Mutations at the binding face of a nanobody against archaeal ribosomal protein uL13

The target is the archaeal large ribosomal subunit protein uL13, possibly a single domain of it, and the binder is a nanobody; residues are numbered sequentially along each chain.

Target sequence: MTVIDGTDLVLGRMSSHIAKRLLNGEKIDLVNAERVVIIGREESATQKFRKRIELAQKGNPEKGPKYPRMPDKIVKLSIRGMLPFKKSRGRKAFENLKTHIGVPKELEKENMETVEEAKKDLERQYIRMAKLSRQLGARWH

Starting nanobody, the first baseline: QVQLVESGGGLVQAEGSLRLSCLVSGDIYRNDLLGWYRQAPGKQREFVARITYFGGTVYADSVRGRFTISKDNSKKTLYLQMGSLQPEDTAVYYCRLDSFYDYWGQGTQVTVSS

Modelled complex:
């Protein structure tokens, strides 16, 4: 079992790293999903996600999954998108992933990993999943 | 409102040890993260270690096995025990409270001579 702290990790780089480890058979809990970041201007990131939600809101059960607004679900979907979901291997890998807002009680004392190659650049603008999620209309604590 | 005050920095010989403290003046909530960061001259501020309210820890690869983060919730104090110090550990070390707002201390200088 591996616990990864998502704090200040860039969504795309972090998701790629986690997807590779899931495909190698690891069972991964990602914690602090609300502290994961997207690099870029806040308004640009929010607009991209609003557009994805609008497409899902015209939603038909046959159009595939609705686009999430919760931080842990957004992160989980990002990781899913990097798995070969048409293959059994990709689906089994995804079953080994759990994502969390904050740190759940059963993991509160665990040693955690970070992902060095996914740390955000100091000089780039960013938005945290928490703020993005709230701007998309989600309510959570 | 919340103030963070680091102490315990100084000059130390390579392979030596140092213990940093950070006193938190204010409330610490269950979802808050306490951590240490550092910034060497001419470099970006980098993550060192983080601890959850209940004691879960995470370390940067460069300090794993040498540094230990801990805290005392009753004293509202965060600690960093630094062992096997090397010249590349020379930096200003910052305490961070990652809460609804992001709070940083002023920093404490650690200098490791060879």
């Amino acid at each position: 079992m591996t616990v990864i702290d998502g704090t200040d990790l860039v969504l795309g780089r972090m998701s790629s790293h986690i997807a590779k480890r899931l495909l190698n058979g690891e069972k991964i809990d990602l914690v602090n999903a609300e502290r994961v970041v997207i690099i870029g201007r806040e308004e640009s990131a929010t607009q991209k996600f609003r557009k994805r939600i609008e497409l899902a809101q015209k939603g038909n059960p046959e159009k595939g999954p609705k686009y999430p607004r919760m931080p842990d679900k957004i992160v989980k979907l990002s990781i899913r998108g990097m798995l070969p979901f048409k293959k059994s291997r990709g689906r089994k890998a995804f079953e080994n992933l759990k994502t969390h807002i904050g740190v759940p009680k059963e993991l509160e004392k665990e040693n955690m990993e970070t992902v060095e190659e996914a740390k955000k650049d100091l000089e780039r603008q960013y938005i945290r999943m928490a703020k993005l999620s709230r701007q998309l209309g989600a309510r959570w604590h | 409102q919340v103030q963070l005050v680091e102490s315990g920095g100084g000059l130390v010989q390579a392979e030596g040890s140092l213990r940093l403290s950070c006193l938190v003046s204010g409330d610490i909530y269950r979802n808050d993260l306490l951590g240490w960061y550092r910034q060497a001259p001419g470099k970006q501020r980098e993550f060192v270690a983080r601890i959850t309210y209940f004691g879960g820890t995470v370390y940067a690869d460069s300090v794993r096995g040498r540094f230990t983060i801990s805290k005392d919730n009753s004293k509202k104090t965060l600690y960093l025990q630094m062992g096997s110090l090397q010249p590349e550990d020379t930096a200003v070390y910052y305490c961070r409270l990652d809460s609804f707002y992001d709070y940083w201390g002023q920093g404490t200088q650690v200098t490791v001579s060879s």

All structures and binding outcomes described here are computed predictions, not laboratory measurements.

The first candidate carries the mutation Arg96Asp, in CDR3 of the binder. Predicted affinity is much lower, and the baseline is kept. In the baseline, Arg96 forms a salt bridge with the target's Asp8, although it also lies near the like-charged Arg128 of the target. With Asp96 the model no longer settles on a confident placement of the nanobody, so no new contacts can be read. The likely reason is charge: an acidic side chain cannot form a salt bridge with Asp8 and would tend to repel it.

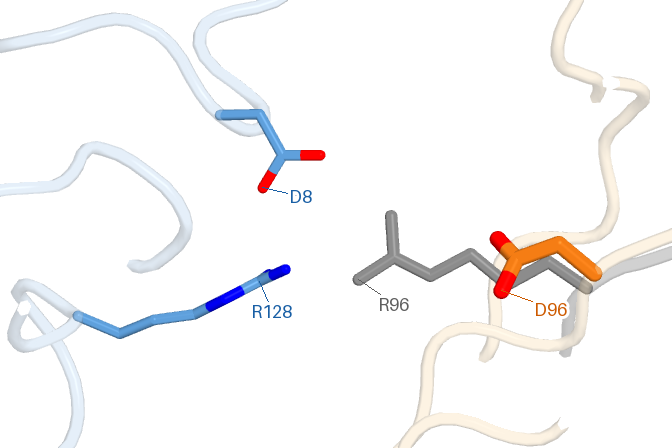
Close-up of Arg96Asp, with target residues Asp8 and Arg128. Each close-up shows one of several predicted models, with close polar atoms joined by dashes; only those that persist from model to model count as bonds in the text.

The next candidate carries Phe54Leu, in CDR2. Predicted affinity is higher, and Leu54 enters the baseline. Both side chains rest against the target's Glu108, so the list of contacts does not explain the gain. What the result does suggest is that the large aromatic ring of phenylalanine is not needed here, and that a smaller aliphatic side chain can serve at least as well.

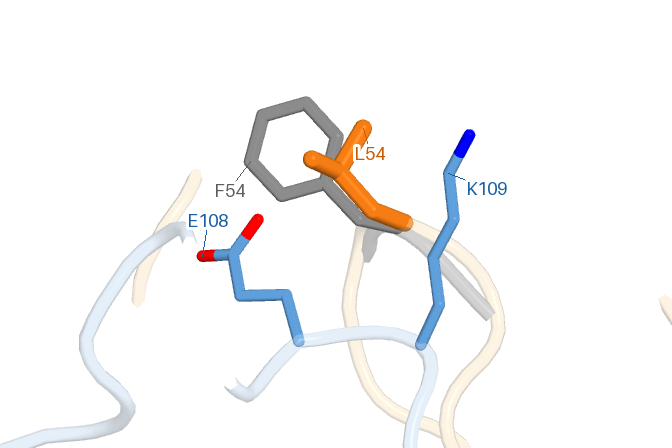
Close-up of Phe54Leu, with target residues Glu108 and Lys109.

Two mutations come together in the following candidate: Tyr29Asn in CDR1 and Val58Thr in CDR2. The pair is predicted to be strongly deleterious, and the baseline stays as it was. Tyr29 has no steady contact with the target, whereas Val58 lies against Asp5, Met112, Glu113 and Thr114 of the target. The modelled complex loses its confident arrangement, and this candidate alone cannot say which of the two mutations is responsible. Val58 has more contact to lose, which makes it the more natural suspect.

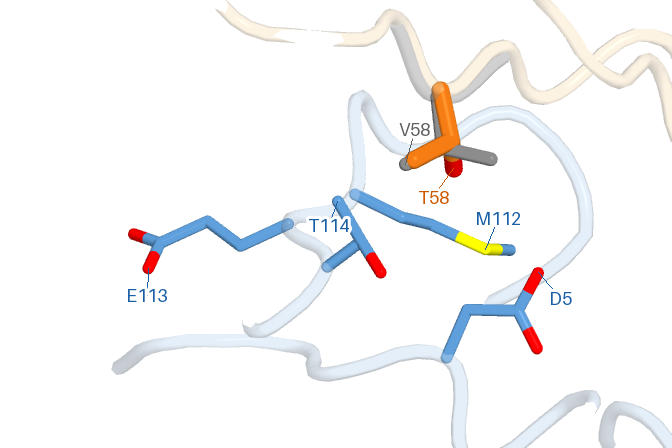
Close-up of Val58Thr, laid onto the earlier design's pose, with target residues Asp5, Met112, Glu113 and Thr114.

Another candidate changes two CDR2 positions, Leu54Glu/Gly56Leu. Predicted binding is greatly reduced, and neither mutation is carried forward. In the baseline, Leu54 touches the target's Glu108, and Gly56 makes a backbone-to-backbone hydrogen bond with the same residue. No confident placement remains after the change. Glu54 would bring a negative charge towards the negative Glu108, and Leu56 puts a bulky side chain where there was none; either could plausibly do harm, and the two effects are not separated.

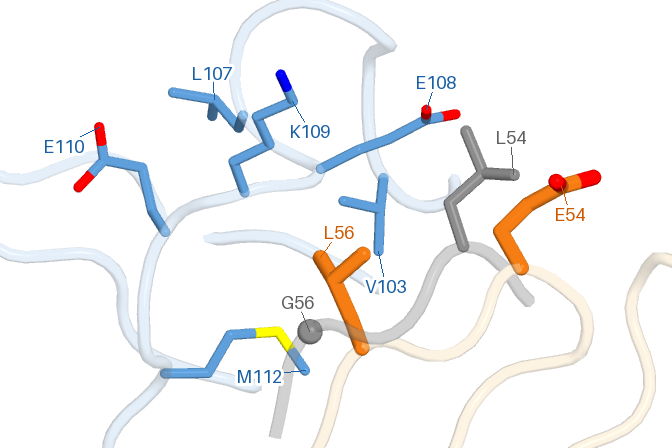
Close-up of Leu54Glu/Gly56Leu, with target residues Val103, Leu107, Glu108, Lys109, Glu110 and Met112.

Val58Thr now appears by itself, on the baseline that still has Tyr29. Predicted affinity is much lower, and Val58 is retained. The candidate again has no dependable modelled pose. This isolates the mutation: replacing Val58 is enough to produce a large predicted loss without any change at position 29. Threonine is close to valine in size but more polar, so the loss probably reflects a preference for a fully nonpolar side chain beside Met112.

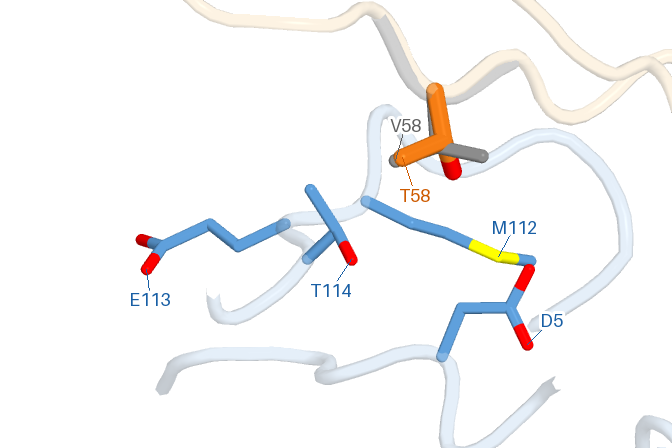
Close-up of Val58Thr alone, laid onto the earlier design's pose, with target residues Asp5, Met112, Glu113 and Thr114.

In CDR1, the mutation Leu33Tyr is tried alone. It is predicted to be strongly deleterious, so Leu33 remains in the baseline. Leu33 sits against the target's Thr7 and Arg35. With tyrosine there, the model gives no trustworthy placement. Tyrosine is larger than leucine and carries a polar hydroxyl group, and the space beside Thr7 and Arg35 may not accommodate it.

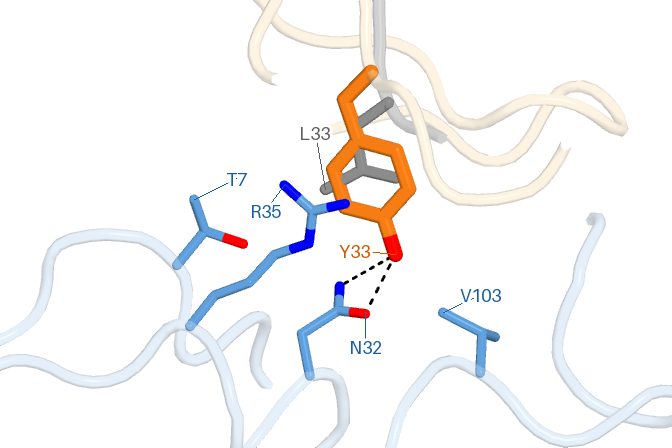
Close-up of Leu33Tyr, with target residues Thr7, Asn32, Arg35 and Val103.

The next candidate combines two CDR2 mutations, Thr52Ile/Leu54Gly. Predicted affinity is higher, and both mutations join the baseline. Thr52 had made a hydrogen bond to the backbone of the target's Glu108 while resting on Met112. Ile52 gives up that hydrogen bond but lies against Val103 as well as Met112. At position 54, the leucine's contact with Glu108 shrinks to a slight touch on Glu108 and Lys109. A plausible reading is that added nonpolar contact at position 52 outweighs the lost hydrogen bond, but the two mutations were not tested apart, so neither can be given the credit.

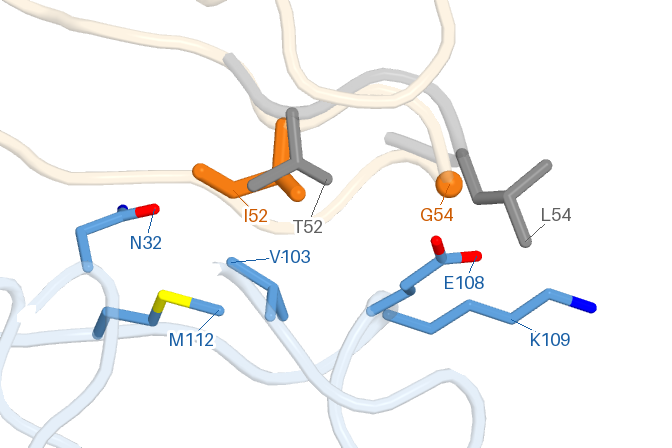
Close-up of Thr52Ile/Leu54Gly, with target residues Asn32, Val103, Glu108, Lys109 and Met112.

Gly55Tyr/Thr57Arg also alters two places in CDR2. Predicted binding is greatly reduced, and the baseline does not change. Here the contacts can be followed. Gly55 had shared a backbone-to-backbone hydrogen bond with the target's Glu108; Tyr55 instead lays its side chain over Glu108 and Lys109. Thr57 had made backbone-to-backbone hydrogen bonds with Glu110 and Met112, plus a hydrogen bond to Asn111, and Arg57 keeps only a faint contact with Met112. The new aromatic contact apparently does not make up for the lost hydrogen bonds, though the share of each mutation is unknown.

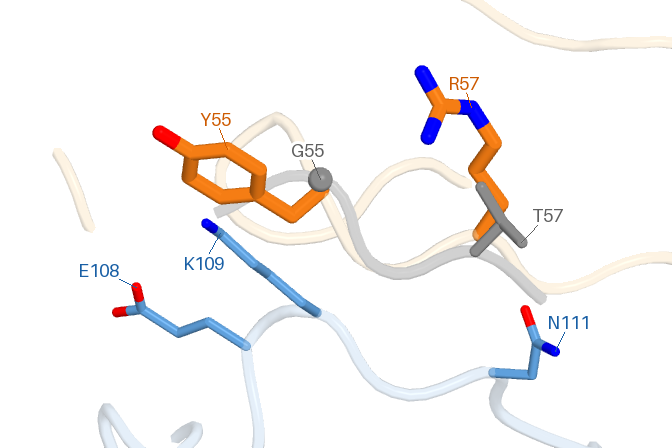
Close-up of Gly55Tyr/Thr57Arg, with target residues Glu108, Lys109 and Asn111.

A further candidate pairs Asp32Glu in CDR1 with Asp98Gln in CDR3. Predicted affinity is much lower, and both aspartates stay. Asp32 only grazes the target's Arg35. Asp98 does far more: it forms salt bridges with Arg35 and Arg128, its backbone hydrogen-bonds to Arg35, and it tolerates the nearby negative charge of the target's Asp8. The candidate has no confident pose. Since glutamine is uncharged, it cannot form either salt bridge, which probably contributes to the loss; the part played by Asp32Glu, which preserves the charge, remains open.

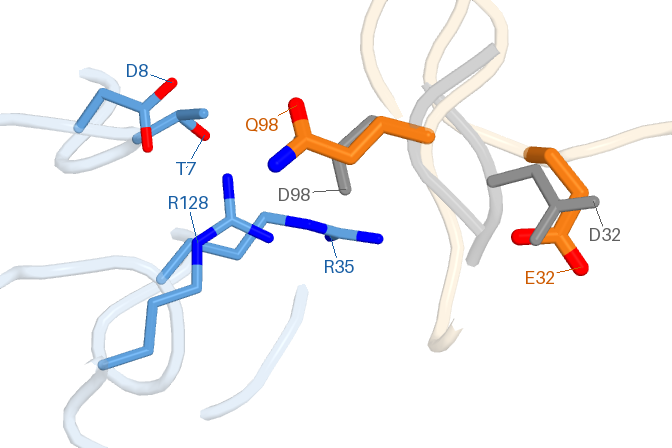
Close-up of Asp32Glu/Asp98Gln, laid onto the earlier design's pose, with target residues Thr7, Asp8, Arg35 and Arg128.

Val58Thr returns alone, this time on the baseline with Ile52 and Gly54. Once more it is predicted to be strongly deleterious, and Val58 is kept. The model now offers a pose to inspect. Thr58 gains a hydrogen bond to the target's Asp5 and still touches Met112 and Thr114, but its contact with Glu113 is gone. The nanobody also shifts on the target, and Asp98 no longer rests against Arg35. The added hydrogen bond evidently does not compensate in the prediction, which fits the earlier inference that this position favors a nonpolar side chain.

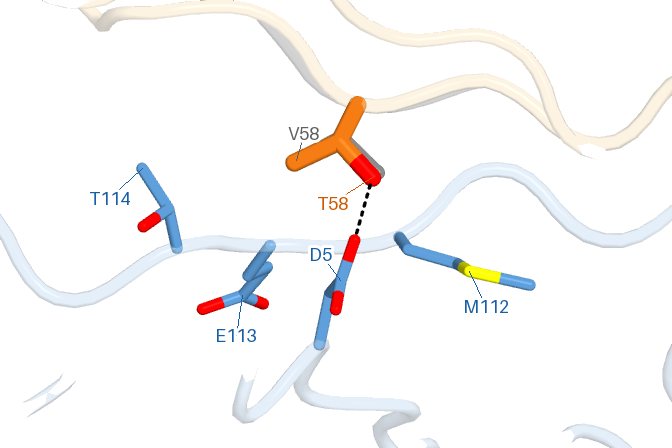
Close-up of Val58Thr on the later baseline, with target residues Asp5, Met112, Glu113 and Thr114.

The following candidate is Gly54Val/Val58Leu, both in CDR2. Predicted binding is greatly reduced, and the baseline is unchanged. Gly54 makes only light contact with the target's Glu108 and Lys109, while Val58 has its broad contact with Asp5, Met112, Glu113 and Thr114. No confident arrangement survives. Leucine is as nonpolar as valine but larger, so size may matter at position 58 too; Gly54Val, however, could also be at fault.

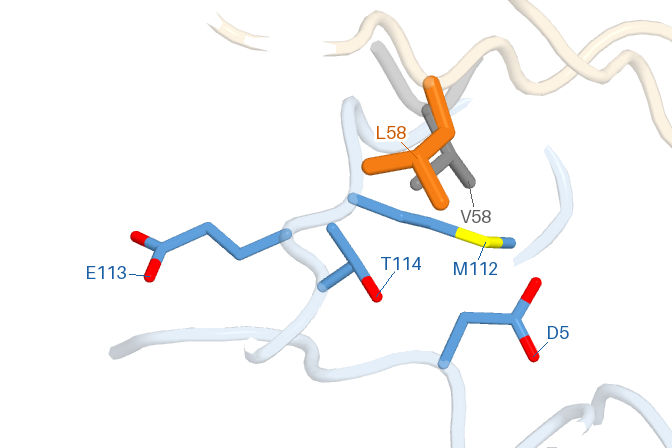
Close-up of Val58Leu, with target residues Asp5, Met112, Glu113 and Thr114.

Two neighboring glycines of CDR2 are replaced in Gly54Lys/Gly55Val. Predicted affinity is much lower, and both glycines remain. Gly54 touches Glu108 and Lys109 only lightly, and Gly55 holds its backbone-to-backbone hydrogen bond with Glu108. The modelled pose is lost. Lys54 could in principle attract Glu108, yet any such benefit does not rescue the pair. Side-chain bulk at one or both glycines is a reasonable explanation, but it is not an isolated one.

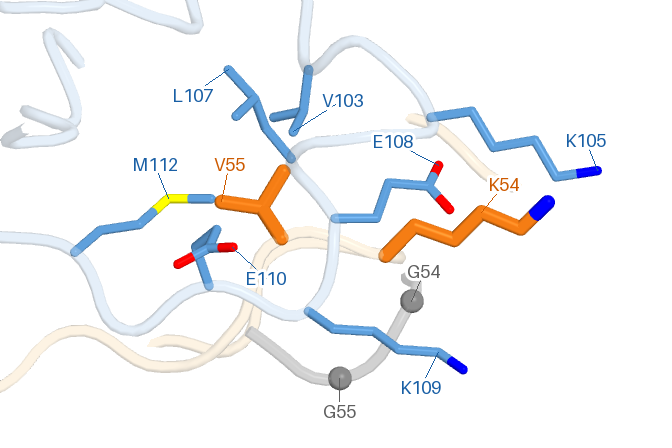
Close-up of Gly54Lys/Gly55Val, laid onto the earlier design's pose, with target residues Val103, Lys105, Leu107, Glu108, Lys109, Glu110 and Met112.

Arg30Tyr in CDR1 is joined with Gly54Val in CDR2 in the next candidate. The combination is predicted to be strongly deleterious, and the baseline holds. Arg30 forms a salt bridge with the target's Glu108, near the slight contact made by Gly54. Neither contact can be traced afterwards, because the placement is no longer confident. Tyrosine lacks the positive charge needed for the salt bridge, a likely part of the loss, but Gly54Val is again present and its effect cannot be subtracted.

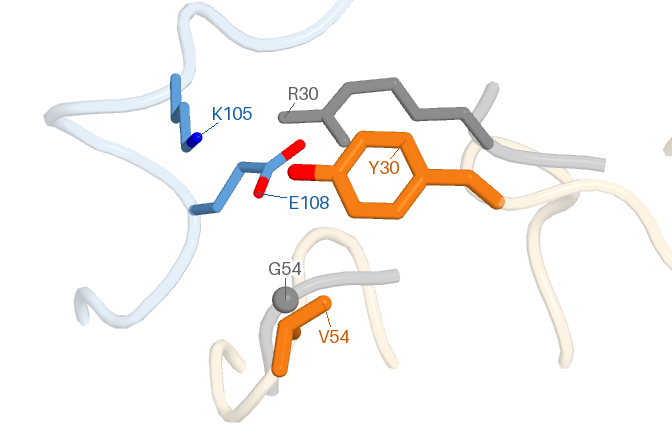
Close-up of Arg30Tyr/Gly54Val, laid onto the earlier design's pose, with target residues Lys105 and Glu108.

Tyr29Asn reappears, now with Ile52Val in CDR2. Predicted affinity is higher, and both mutations enter the baseline. Position 29 has no steady contact with the target before or after. Ile52 lies against Val103 and Met112; the smaller Val52 keeps both and also touches Glu108. That extra contact may help, but the mutations are not separated. The result does show that Asn29 is compatible with improved predicted binding in this setting.

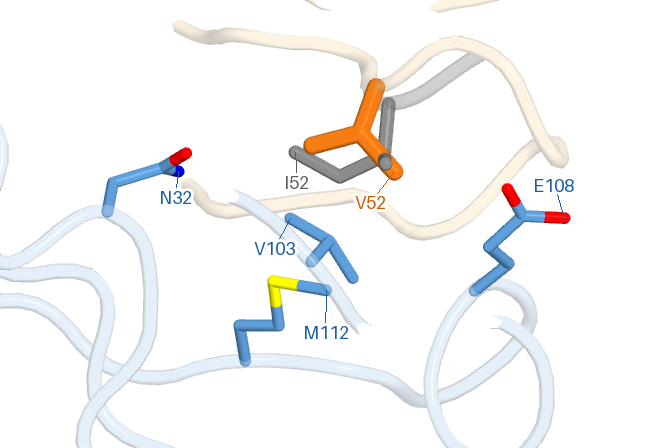
Close-up of Ile52Val, with target residues Asn32, Val103, Glu108 and Met112.

Arg50Lys/Gly55Glu, both in CDR2, is tested on this new baseline. Predicted binding is greatly reduced, and neither mutation is adopted. Arg50 makes a salt bridge with the target's Asp5 and rests on Thr7, while Gly55 keeps its backbone-to-backbone hydrogen bond with Glu108. The model finds no confident pose for the candidate. Lysine retains the positive charge, so charge alone does not account for a loss at position 50. Glu55 would place a negative charge near Glu108, a plausible source of harm, but the pair leaves the cause undecided.

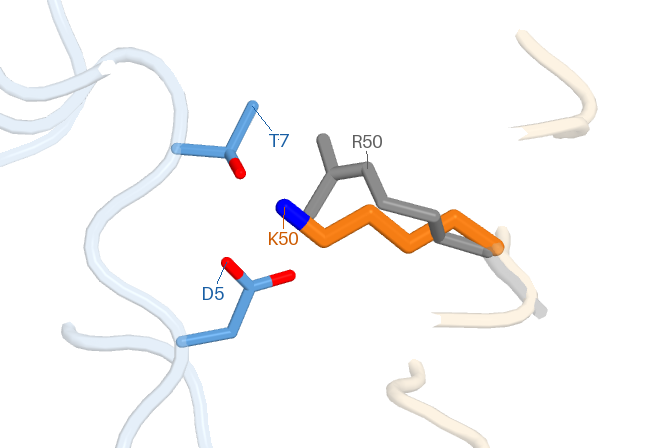
Close-up of Arg50Lys, laid onto the earlier design's pose, with target residues Asp5 and Thr7.

The best design overall is therefore the baseline with Asn29, Val52 and Gly54, whose predicted affinity is far higher than that of the starting nanobody.

Final nanobody: QVQLVESGGGLVQAEGSLRLSCLVSGDINRNDLLGWYRQAPGKQREFVARIVYGGGTVYADSVRGRFTISKDNSKKTLYLQMGSLQPEDTAVYYCRLDSFYDYWGQGTQVTVSS

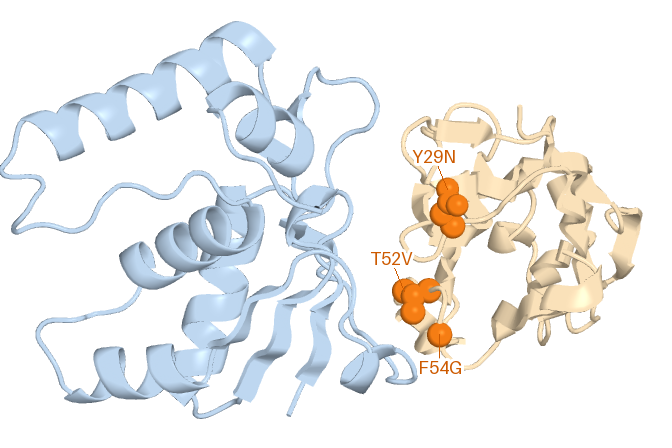
The whole final complex, with the target in pale blue, the binder in pale orange, and the side chains that differ from the start as orange spheres.

Taken together, the predictions favor a binder that meets this face of uL13 with a few well-placed charges around a compact nonpolar center. In CDR3, position 96 favors a basic side chain facing the target's Asp8, and reversing its charge is costly. Position 98 appears to need an acid facing Arg35 and Arg128, although its neutral replacement was tested only alongside a change at position 32. Arg30, facing Glu108, and Arg50, facing Asp5, look worth keeping, with the same caution about paired mutations.

The clearest lesson is at position 58, where valine is favored beside Met112 and threonine alone is strongly unfavorable on two different baselines; leucine also fails, but only in a pair. Leu33 is preferred to tyrosine against Thr7 and Arg35. At position 52, small aliphatic side chains facing Val103 and Met112 accompany both later gains, each time with a second mutation.

The CDR2 stretch along Glu108 favors little bulk. Leucine improves on phenylalanine at position 54, and glycine there is part of a better design, while glutamate, lysine and valine appear only in failing pairs. Gly55 and Gly56 are best left as glycines, and Thr57 as threonine, since their hydrogen bonds run along this segment of the target and every candidate that replaces them is predicted to be much weaker, though never through a single mutation alone. What to avoid, then, is added negative charge near Glu108, extra bulk on the CDR2 glycines, and polarity at position 58.